Client: The target is a DUF2283 domain-containing protein from Nostocales: MQGKLRFEYDSSDDILYINKRPPYPEQEPAEIDYGVLARLNPTTGEIENLEILFFSKRLSQHPLVELPLIADFHFSATA

The starting antibody Fv, numbered sequentially along each chain, is: VH: QVQLQQSGAELVRPGTSVKMSCKAAGYTLTGLYLGWIKQRPGHGLEWIGDIDIKYGVVNYNEKFKVKATLTADTSSVTAYMQLSSLTSEDSAIYYCTRSRRYRIEYWGQGTLVTVSA VL: DIVMTQSPSSLAMSVGQKVTLSCKSSQSFEFKDLGESLLAWYQQKPGQSPKMLVYFLSNRFSGVPDRFIGSGSGTDFTLTISSVQAEDLADYFCQQRSPLSATFGAGTKLELK

A model of the two together, with the target as the first chain:
Amino acid sequence: MQGKLRFEYDSSDDILYINKRPPYPEQEPAEIDYGVLARLNPTTGEIENLEILFFSKRLSQHPLVELPLIADFHFSATA
Amino acid sequence: QVQLQQSGAELVRPGTSVKMSCKAAGYTLTGLYLGWIKQRPGHGLEWIGDIDIKYGVVNYNEKFKVKATLTADTSSVTAYMQLSSLTSEDSAIYYCTRSRRYRIEYWGQGTLVTVSA
Amino acid sequence: DIVMTQSPSSLAMSVGQKVTLSCKSSQSFEFKDLGESLLAWYQQKPGQSPKMLVYFLSNRFSGVPDRFIGSGSGTDFTLTISSVQAEDLADYFCQQRSPLSATFGAGTKLELK
Repeated sequence: MQGKLRFEYDSSDDILYINKRPPYPEQEPAEIDYGVLARLNPTTGEIENLEILFFSKRLSQHPLVELPLIADFHFSATA
Repeated sequence: QVQLQQSGAELVRPGTSVKMSCKAAGYTLTGLYLGWIKQRPGHGLEWIGDIDIKYGVVNYNEKFKVKATLTADTSSVTAYMQLSSLTSEDSAIYYCTRSRRYRIEYWGQGTLVTVSA
Repeated sequence: DIVMTQSPSSLAMSVGQKVTLSCKSSQSFEFKDLGESLLAWYQQKPGQSPKMLVYFLSNRFSGVPDRFIGSGSGTDFTLTISSVQAEDLADYFCQQRSPLSATFGAGTKLELK
């Protein structure tokens, strides 16, 4: 069973967080674009967390934010 | 009010290790990093790294990855830094800092480390 | 590896004068198309810890007087003190930030003439 994808916005610092799971010490950090930090599973290399700086400011310049990544979406299991 | 209380001054010999602490008081949660900055006369300020207290995630300045080890105790909201294989170059004031992500907002009083034969 | 260079290294001023402190980076860290840089300024009075003045180029930290004005673009950054007061005599440091690094300039000492 898979959990839910979490989006959290920190309005004080204008950061959008996208988390497949809580961050943990063994993850590898990688800055994948200007102001975009990813945290990678240390075994698989898969992205588990994203941090997007100046999120609302990006939207005010252009109503489109693009990231240099590809994702597959799956529904979570429901009871 | 946020307060950072650092451990006291250390007088140590070369080749040994030292461990210092920083306790955050008045802390309310989430997205906070405790960090460490070295200050020596003539060398300015050097960022060592920080730790996300909640998740234990550490970010190091590459220069300090071997010299410094950062840890934390989430329940007591206390960060620790251990410096290893001390030399005279490690004599400095070490500030604990509290950041909101990319803003180093608050600084502790500093811990003076003196490495002397 | 961004190097932050501050000038002058020291400056003597009279109360009421306008002062401009310079900070230059070895390369741009400007966010593309946003005009933002993770650039901060700190004040350190003798015998005290540093205190944040300005973050993200031009935002004043809580409690910082209006006379402190941060600005800049590309690789050139300034902190302006519009009318220096006696309590402003300190060392001033600029700082570049990224998720995995922080780099400080060597500082500018502001002294009373």

Consultant: Every structure and outcome here is a computed prediction, with no experimental confirmation.

Client: Does light Phe31Tyr + Phe56Trp favour or disfavour binding?

Consultant: It is predicted to do neither, so the parent sequence stays. In CDR-L1, Tyr31 covers the same target patch as phenylalanine: Tyr34, Gly35, Leu53 and Phe54. In CDR-L2, Trp56 leaves target Phe54 for Asp13. Both positions remain aromatic, which may explain the tolerance.

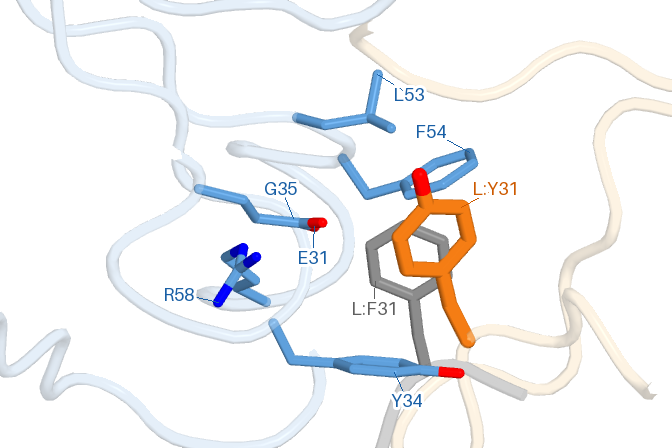
Light Phe31Tyr near target Tyr34, Gly35, Leu53 and Phe54, with the old side chain gray, the new one orange and target residues blue. The close-ups each come from a single predicted structure, whose polar contacts are dashed; the description keeps to bonds found in a majority of the models.

Client: Would heavy Gly31Lys + light Leu34Ile raise or lower binding?

Consultant: Raise it, by prediction, and this mutant becomes the parent sequence. Heavy Lys31 in CDR-H1 reaches target Tyr17, where glycine had no steady contact. Light Ile34 in CDR-L1 keeps target Phe54, Lys57 and Gln61 but drops Arg58, while light Phe29 gains contact with target Tyr34. Lysine's reach plausibly helps, though neither substitution is isolated.

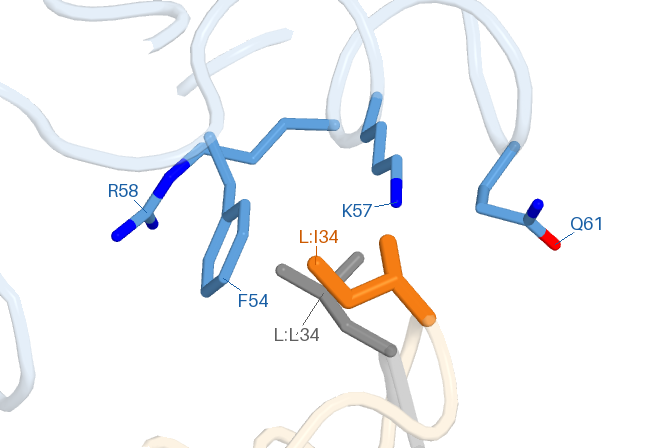
Light Leu34Ile beside target Phe54, Lys57, Arg58 and Gln61.

Client: Is heavy Val58Glu + Arg101Asn + Tyr102Leu a stronger binder, a weaker binder, or no change?

Consultant: A weaker binder, as modelled, so it is dropped. In CDR-H3, Arg101 forms a salt bridge with target Glu51 and lies against Ile15; the short, neutral asparagine loses both and hydrogen bonds to the target's Asp13 backbone. Leu102 keeps target Leu53 but also loses Ile15. Position 58 in CDR-H2 only grazes the target either way, so the CDR-H3 losses seem the likelier cause.

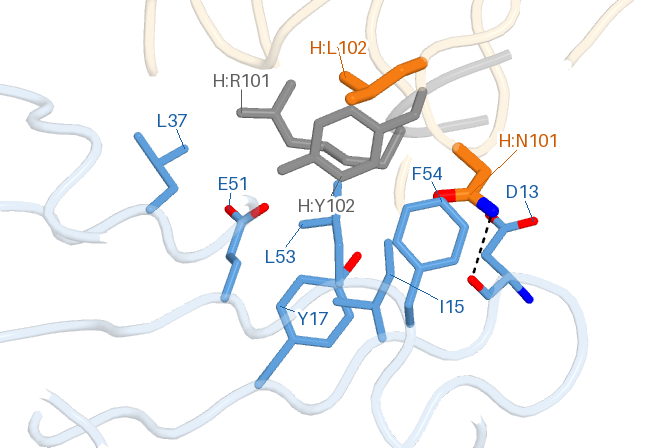
Heavy Arg101Asn and Tyr102Leu near target Asp13, Ile15, Glu51 and Leu53.

Client: Does heavy Arg100Lys favour binding or work against it?

Consultant: Neither, in the prediction, and the parent sequence stands. Like arginine, lysine at this CDR-H3 position hydrogen bonds to target Ser12 and rests against Asp13. Either long, positive side chain seems to suit this acidic loop.

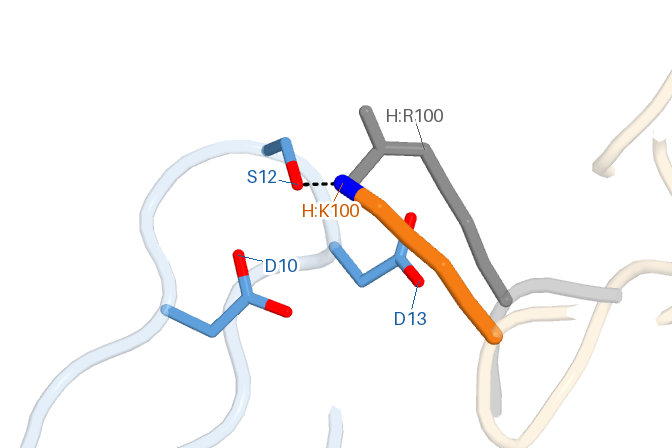
Heavy Arg100Lys with target Asp10, Ser12 and Asp13.

Client: Relative to the parent sequence, would light Glu30Met raise or lower binding?

Consultant: It is expected to leave binding unchanged and is not kept. Both side chains at this CDR-L1 position merely brush target Tyr34, so removing the charge probably matters little.

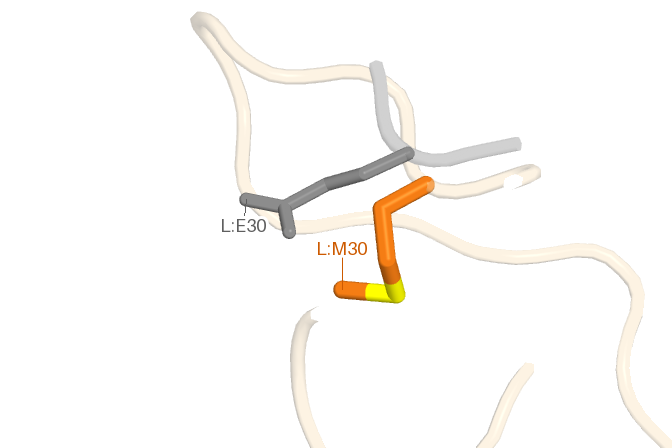
Light Glu30Met, with no target residue close enough to be drawn.

Client: Where does light Ile34Phe belong: stronger, weaker or no change?

Consultant: A stronger predicted binder, and the new parent sequence. Phenylalanine keeps target Phe54, Lys57 and Gln61 and adds Arg58. The original leucine also reaches Arg58, so the advantage may lie in the ring itself, a broad face suited to target Phe54 and the long side chains of the neighbouring helix.

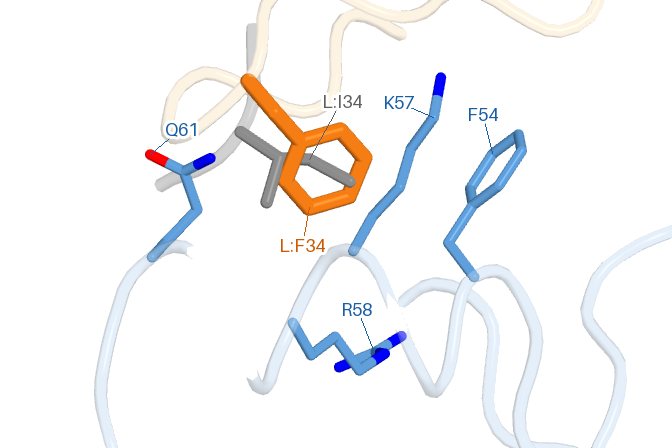
Light Ile34Phe against target Phe54, Lys57, Arg58 and Gln61.

Client: Does heavy Val57Ala + Arg103Lys + light Pro99Phe favour or disfavour binding?

Consultant: It favours predicted binding, and all three substitutions enter the parent sequence. In CDR-L3, proline touches target Glu31 and Leu37; Phe99 extends that to Gly35, Val36 and Glu51, with a backbone hydrogen bond to Glu31. In CDR-H2, Ala57 largely gives up valine's packing on target Pro23, Tyr24 and Arg39, while heavy Val58 and Asn59 gain hydrogen bonds to Arg39. Lys103 in CDR-H3 preserves the salt bridge to target Asp13. Either set of new contacts could account for the gain.

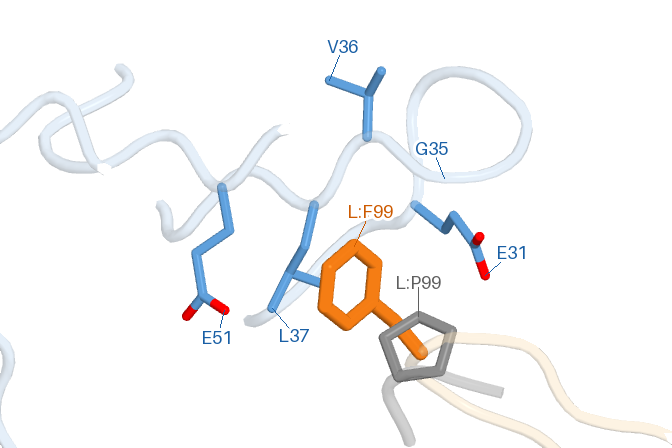
Light Pro99Phe among target Glu31, Gly35, Val36, Leu37 and Glu51.

Client: Would light Leu38Phe be expected to raise or lower binding?

Consultant: Neither, by prediction, so leucine stays. This CDR-L1 position trades packing on target Tyr34, Leu53 and Phe54 for a backbone hydrogen bond to Tyr34. Heavy Tyr102 picks up target Glu31 and Tyr34, perhaps compensating.

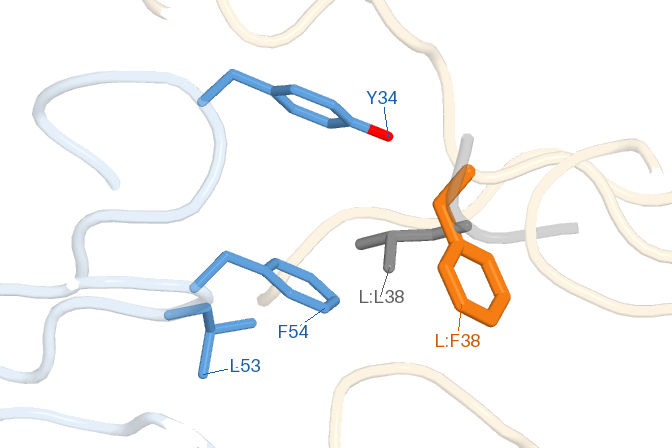
Light Leu38Phe near target Tyr34, Leu53 and Phe54.

Client: Sort heavy Tyr55Glu + light Asp33Phe: stronger, weaker or no change?

Consultant: Weaker, as computed, and it is set aside. Heavy Tyr55 in CDR-H2 lies on target Pro22 and Pro23, whereas glutamate keeps only Pro23; aromatic rings generally suit prolines better than a charge does. Salt bridges from heavy Lys31 to target Glu8 and heavy Lys103 to target Asp13 also disappear. Light position 33 in CDR-L1 hardly reaches target Gln61 in either form, making tyrosine's loss the likelier cause.

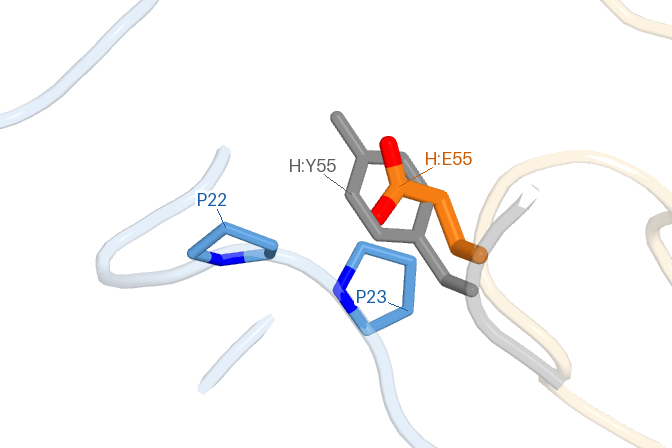
Heavy Tyr55Glu beside target Pro22 and Pro23.

Client: Is binding favoured or disfavoured by heavy Asn59Gly + light Leu38Val + Leu100Tyr?

Consultant: Strongly disfavoured in the prediction, so the parent sequence remains. Heavy Gly59 loses the hydrogen bond to target Arg39. Light Val38 still packs against target Phe54 but not Leu53, and meets Tyr34 through a backbone hydrogen bond. In CDR-L3, Tyr100 gains hydrogen bonds to the backbone of target Pro29 and Ala30 but leaves Leu37. The new bonds apparently cannot offset the losses, though the blame cannot be divided.

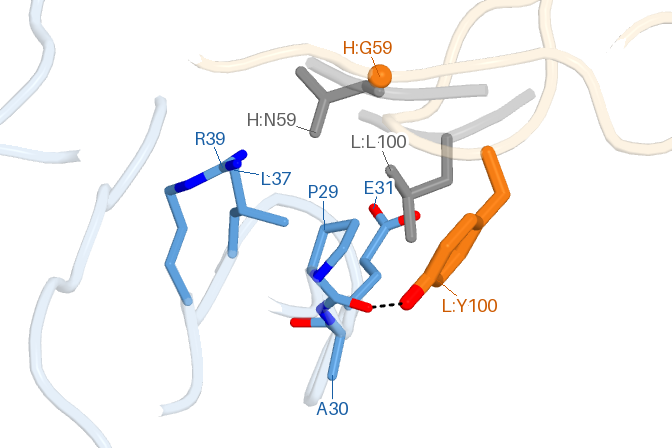
Light Leu100Tyr and heavy Asn59Gly with target Pro29, Ala30, Glu31, Leu37 and Arg39.

Client: Would heavy Lys31Val + Ala57Trp raise or lower binding?

Consultant: Lower it sharply, by prediction, so neither is kept. Val31 loses lysine's salt bridge to target Glu8 and its contact with Tyr17. Trp57 presses on target Pro23, Pro25 and Arg39, which alanine only skims, and heavy Tyr55 loses target Pro22. The bulky ring may crowd CDR-H2, but its effect is not separated from valine's.

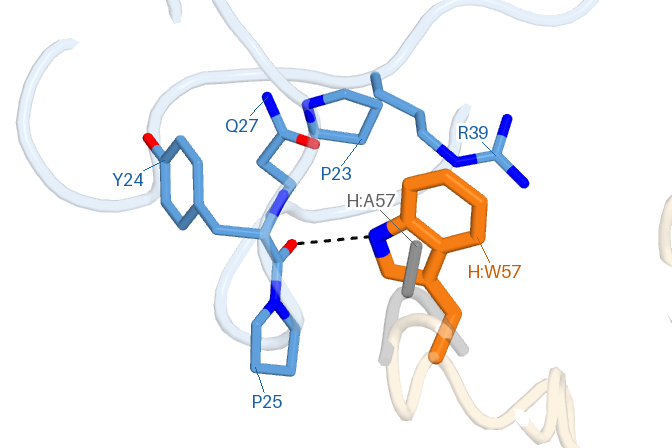
Heavy Ala57Trp near target Pro23, Tyr24, Pro25 and Arg39.

Client: Stronger, weaker or no change for heavy Lys31Asn + light Phe99Leu?

Consultant: No predicted change, and the parent sequence holds. Heavy Asn31 replaces contacts to target Glu8 and Tyr17 with hydrogen bonds to Asp10 and Asp13. Light Leu99 keeps most of phenylalanine's contacts, exchanging target Glu51 for Leu53. This suggests a polar residue can serve at heavy 31 and a sizeable hydrophobic one at light 99.

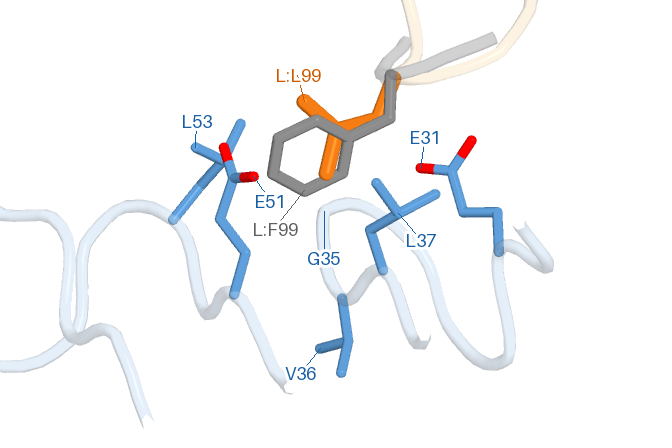
Light Phe99Leu among target Glu31, Gly35, Val36, Leu37, Glu51 and Leu53.

Client: Does light Phe31Met + Leu38Ile + Ser98Asp favour or disfavour binding?

Consultant: It disfavours modelled binding and is dropped. Ser98 in CDR-L3 hydrogen bonds to target Glu31, whereas aspartate puts a negative charge beside that glutamate, so repulsion is a plausible cause. Met31 keeps target Tyr34 and Phe54 but trades Gly35 for Arg58, and Ile38 retains leucine's packing. Light Arg97 also loses its backbone hydrogen bond to target Tyr34.

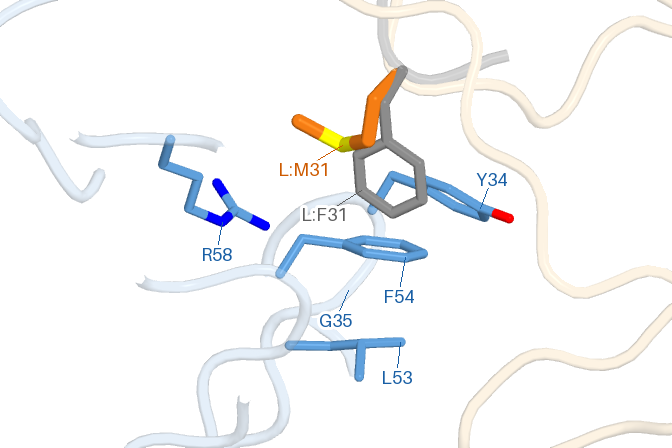
Light Phe31Met near target Tyr34, Gly35, Leu53, Phe54 and Arg58.

Client: Would heavy Gly56Pro + light Asp33Glu + Phe34Leu raise or lower binding?

Consultant: Lower it, according to the prediction, so the parent sequence stays. Light Leu34 still reaches target Phe54, Lys57 and Arg58, and adds Gln61, while light Glu33 remains as peripheral as aspartate. Heavy Pro56 makes firmer contact with target Pro25 than glycine does. These contacts don't explain the drop; losing the ring or stiffening CDR-H2 might.

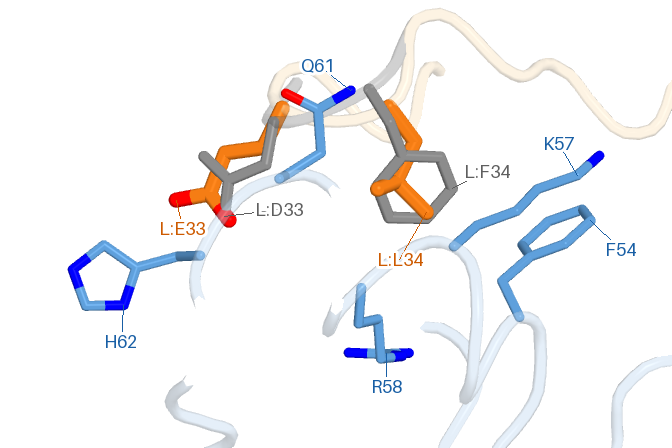
Light Phe34Leu and Asp33Glu beside target Phe54, Lys57, Arg58 and Gln61.

Client: Is light Phe29Glu stronger, weaker or no change?

Consultant: No change is predicted, so phenylalanine stays. Glutamate at this CDR-L1 position still lies against target Tyr34 but loses the backbone hydrogen bond. The salt bridge from heavy Lys31 to target Glu8 also goes, so neither bond looks essential.

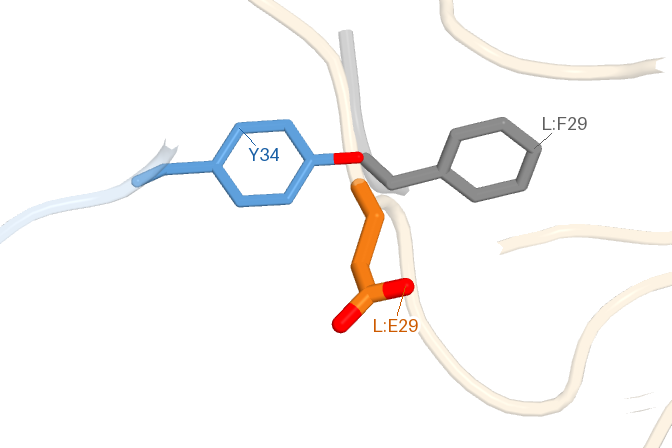
Light Phe29Glu beside target Tyr34.

Client: Which design is best overall?

Consultant: The one carrying heavy Gly31Lys + Val57Ala + Arg103Lys and light Leu34Phe + Pro99Phe. It is predicted to bind far better than the start, with a confidently modelled interface: VH: QVQLQQSGAELVRPGTSVKMSCKAAGYTLTKLYLGWIKQRPGHGLEWIGDIDIKYGAVNYNEKFKVKATLTADTSSVTAYMQLSSLTSEDSAIYYCTRSRRYKIEYWGQGTLVTVSA VL: DIVMTQSPSSLAMSVGQKVTLSCKSSQSFEFKDFGESLLAWYQQKPGQSPKMLVYFLSNRFSGVPDRFIGSGSGTDFTLTISSVQAEDLADYFCQQRSFLSATFGAGTKLELK

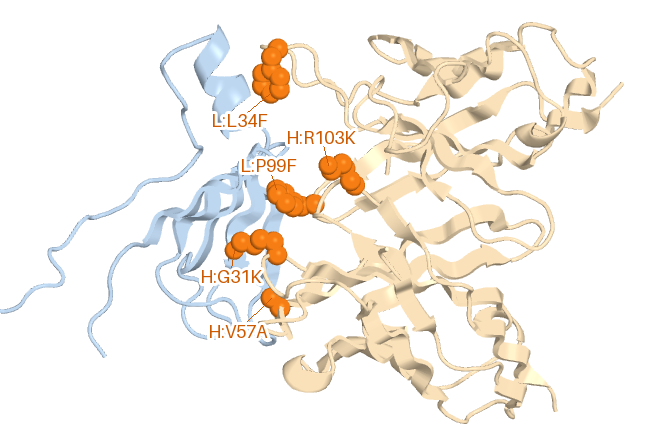
The final complex, target pale blue and binder pale orange, with side chains that differ from the start as orange spheres.

Client: What does this target want from a binder?

Consultant: The predictions favour hydrophobic cover from the light chain. Light Phe31 and Leu38 cover the patch around target Tyr34 and Phe54, phenylalanine at light 34 meets the adjoining helix, and light Glu36 pairs with target Lys57. Light 99 suits phenylalanine or perhaps leucine against target Gly35 to Leu37, with light Leu100 alongside. Of the gains, only light Phe34 is isolated.

From the heavy chain they favour positive charge facing the acidic surface: arginine or lysine at 100 and 103 near target Asp13, Arg101 at target Glu51, and a polar residue at 31. Heavy Tyr102 covers target Leu53, heavy Tyr55 the target's Pro22 and Pro23, and a small heavy 57 accompanies hydrogen bonds from heavy Val58 and Asn59 to target Arg39. Light 29 and 30 look tolerant.

Judging from combined substitutions, the predictions argue against acids at light 98 or heavy 55, bulk at heavy 57, and stripping the polar side chains from heavy 31 or 59 or the charge from heavy 101.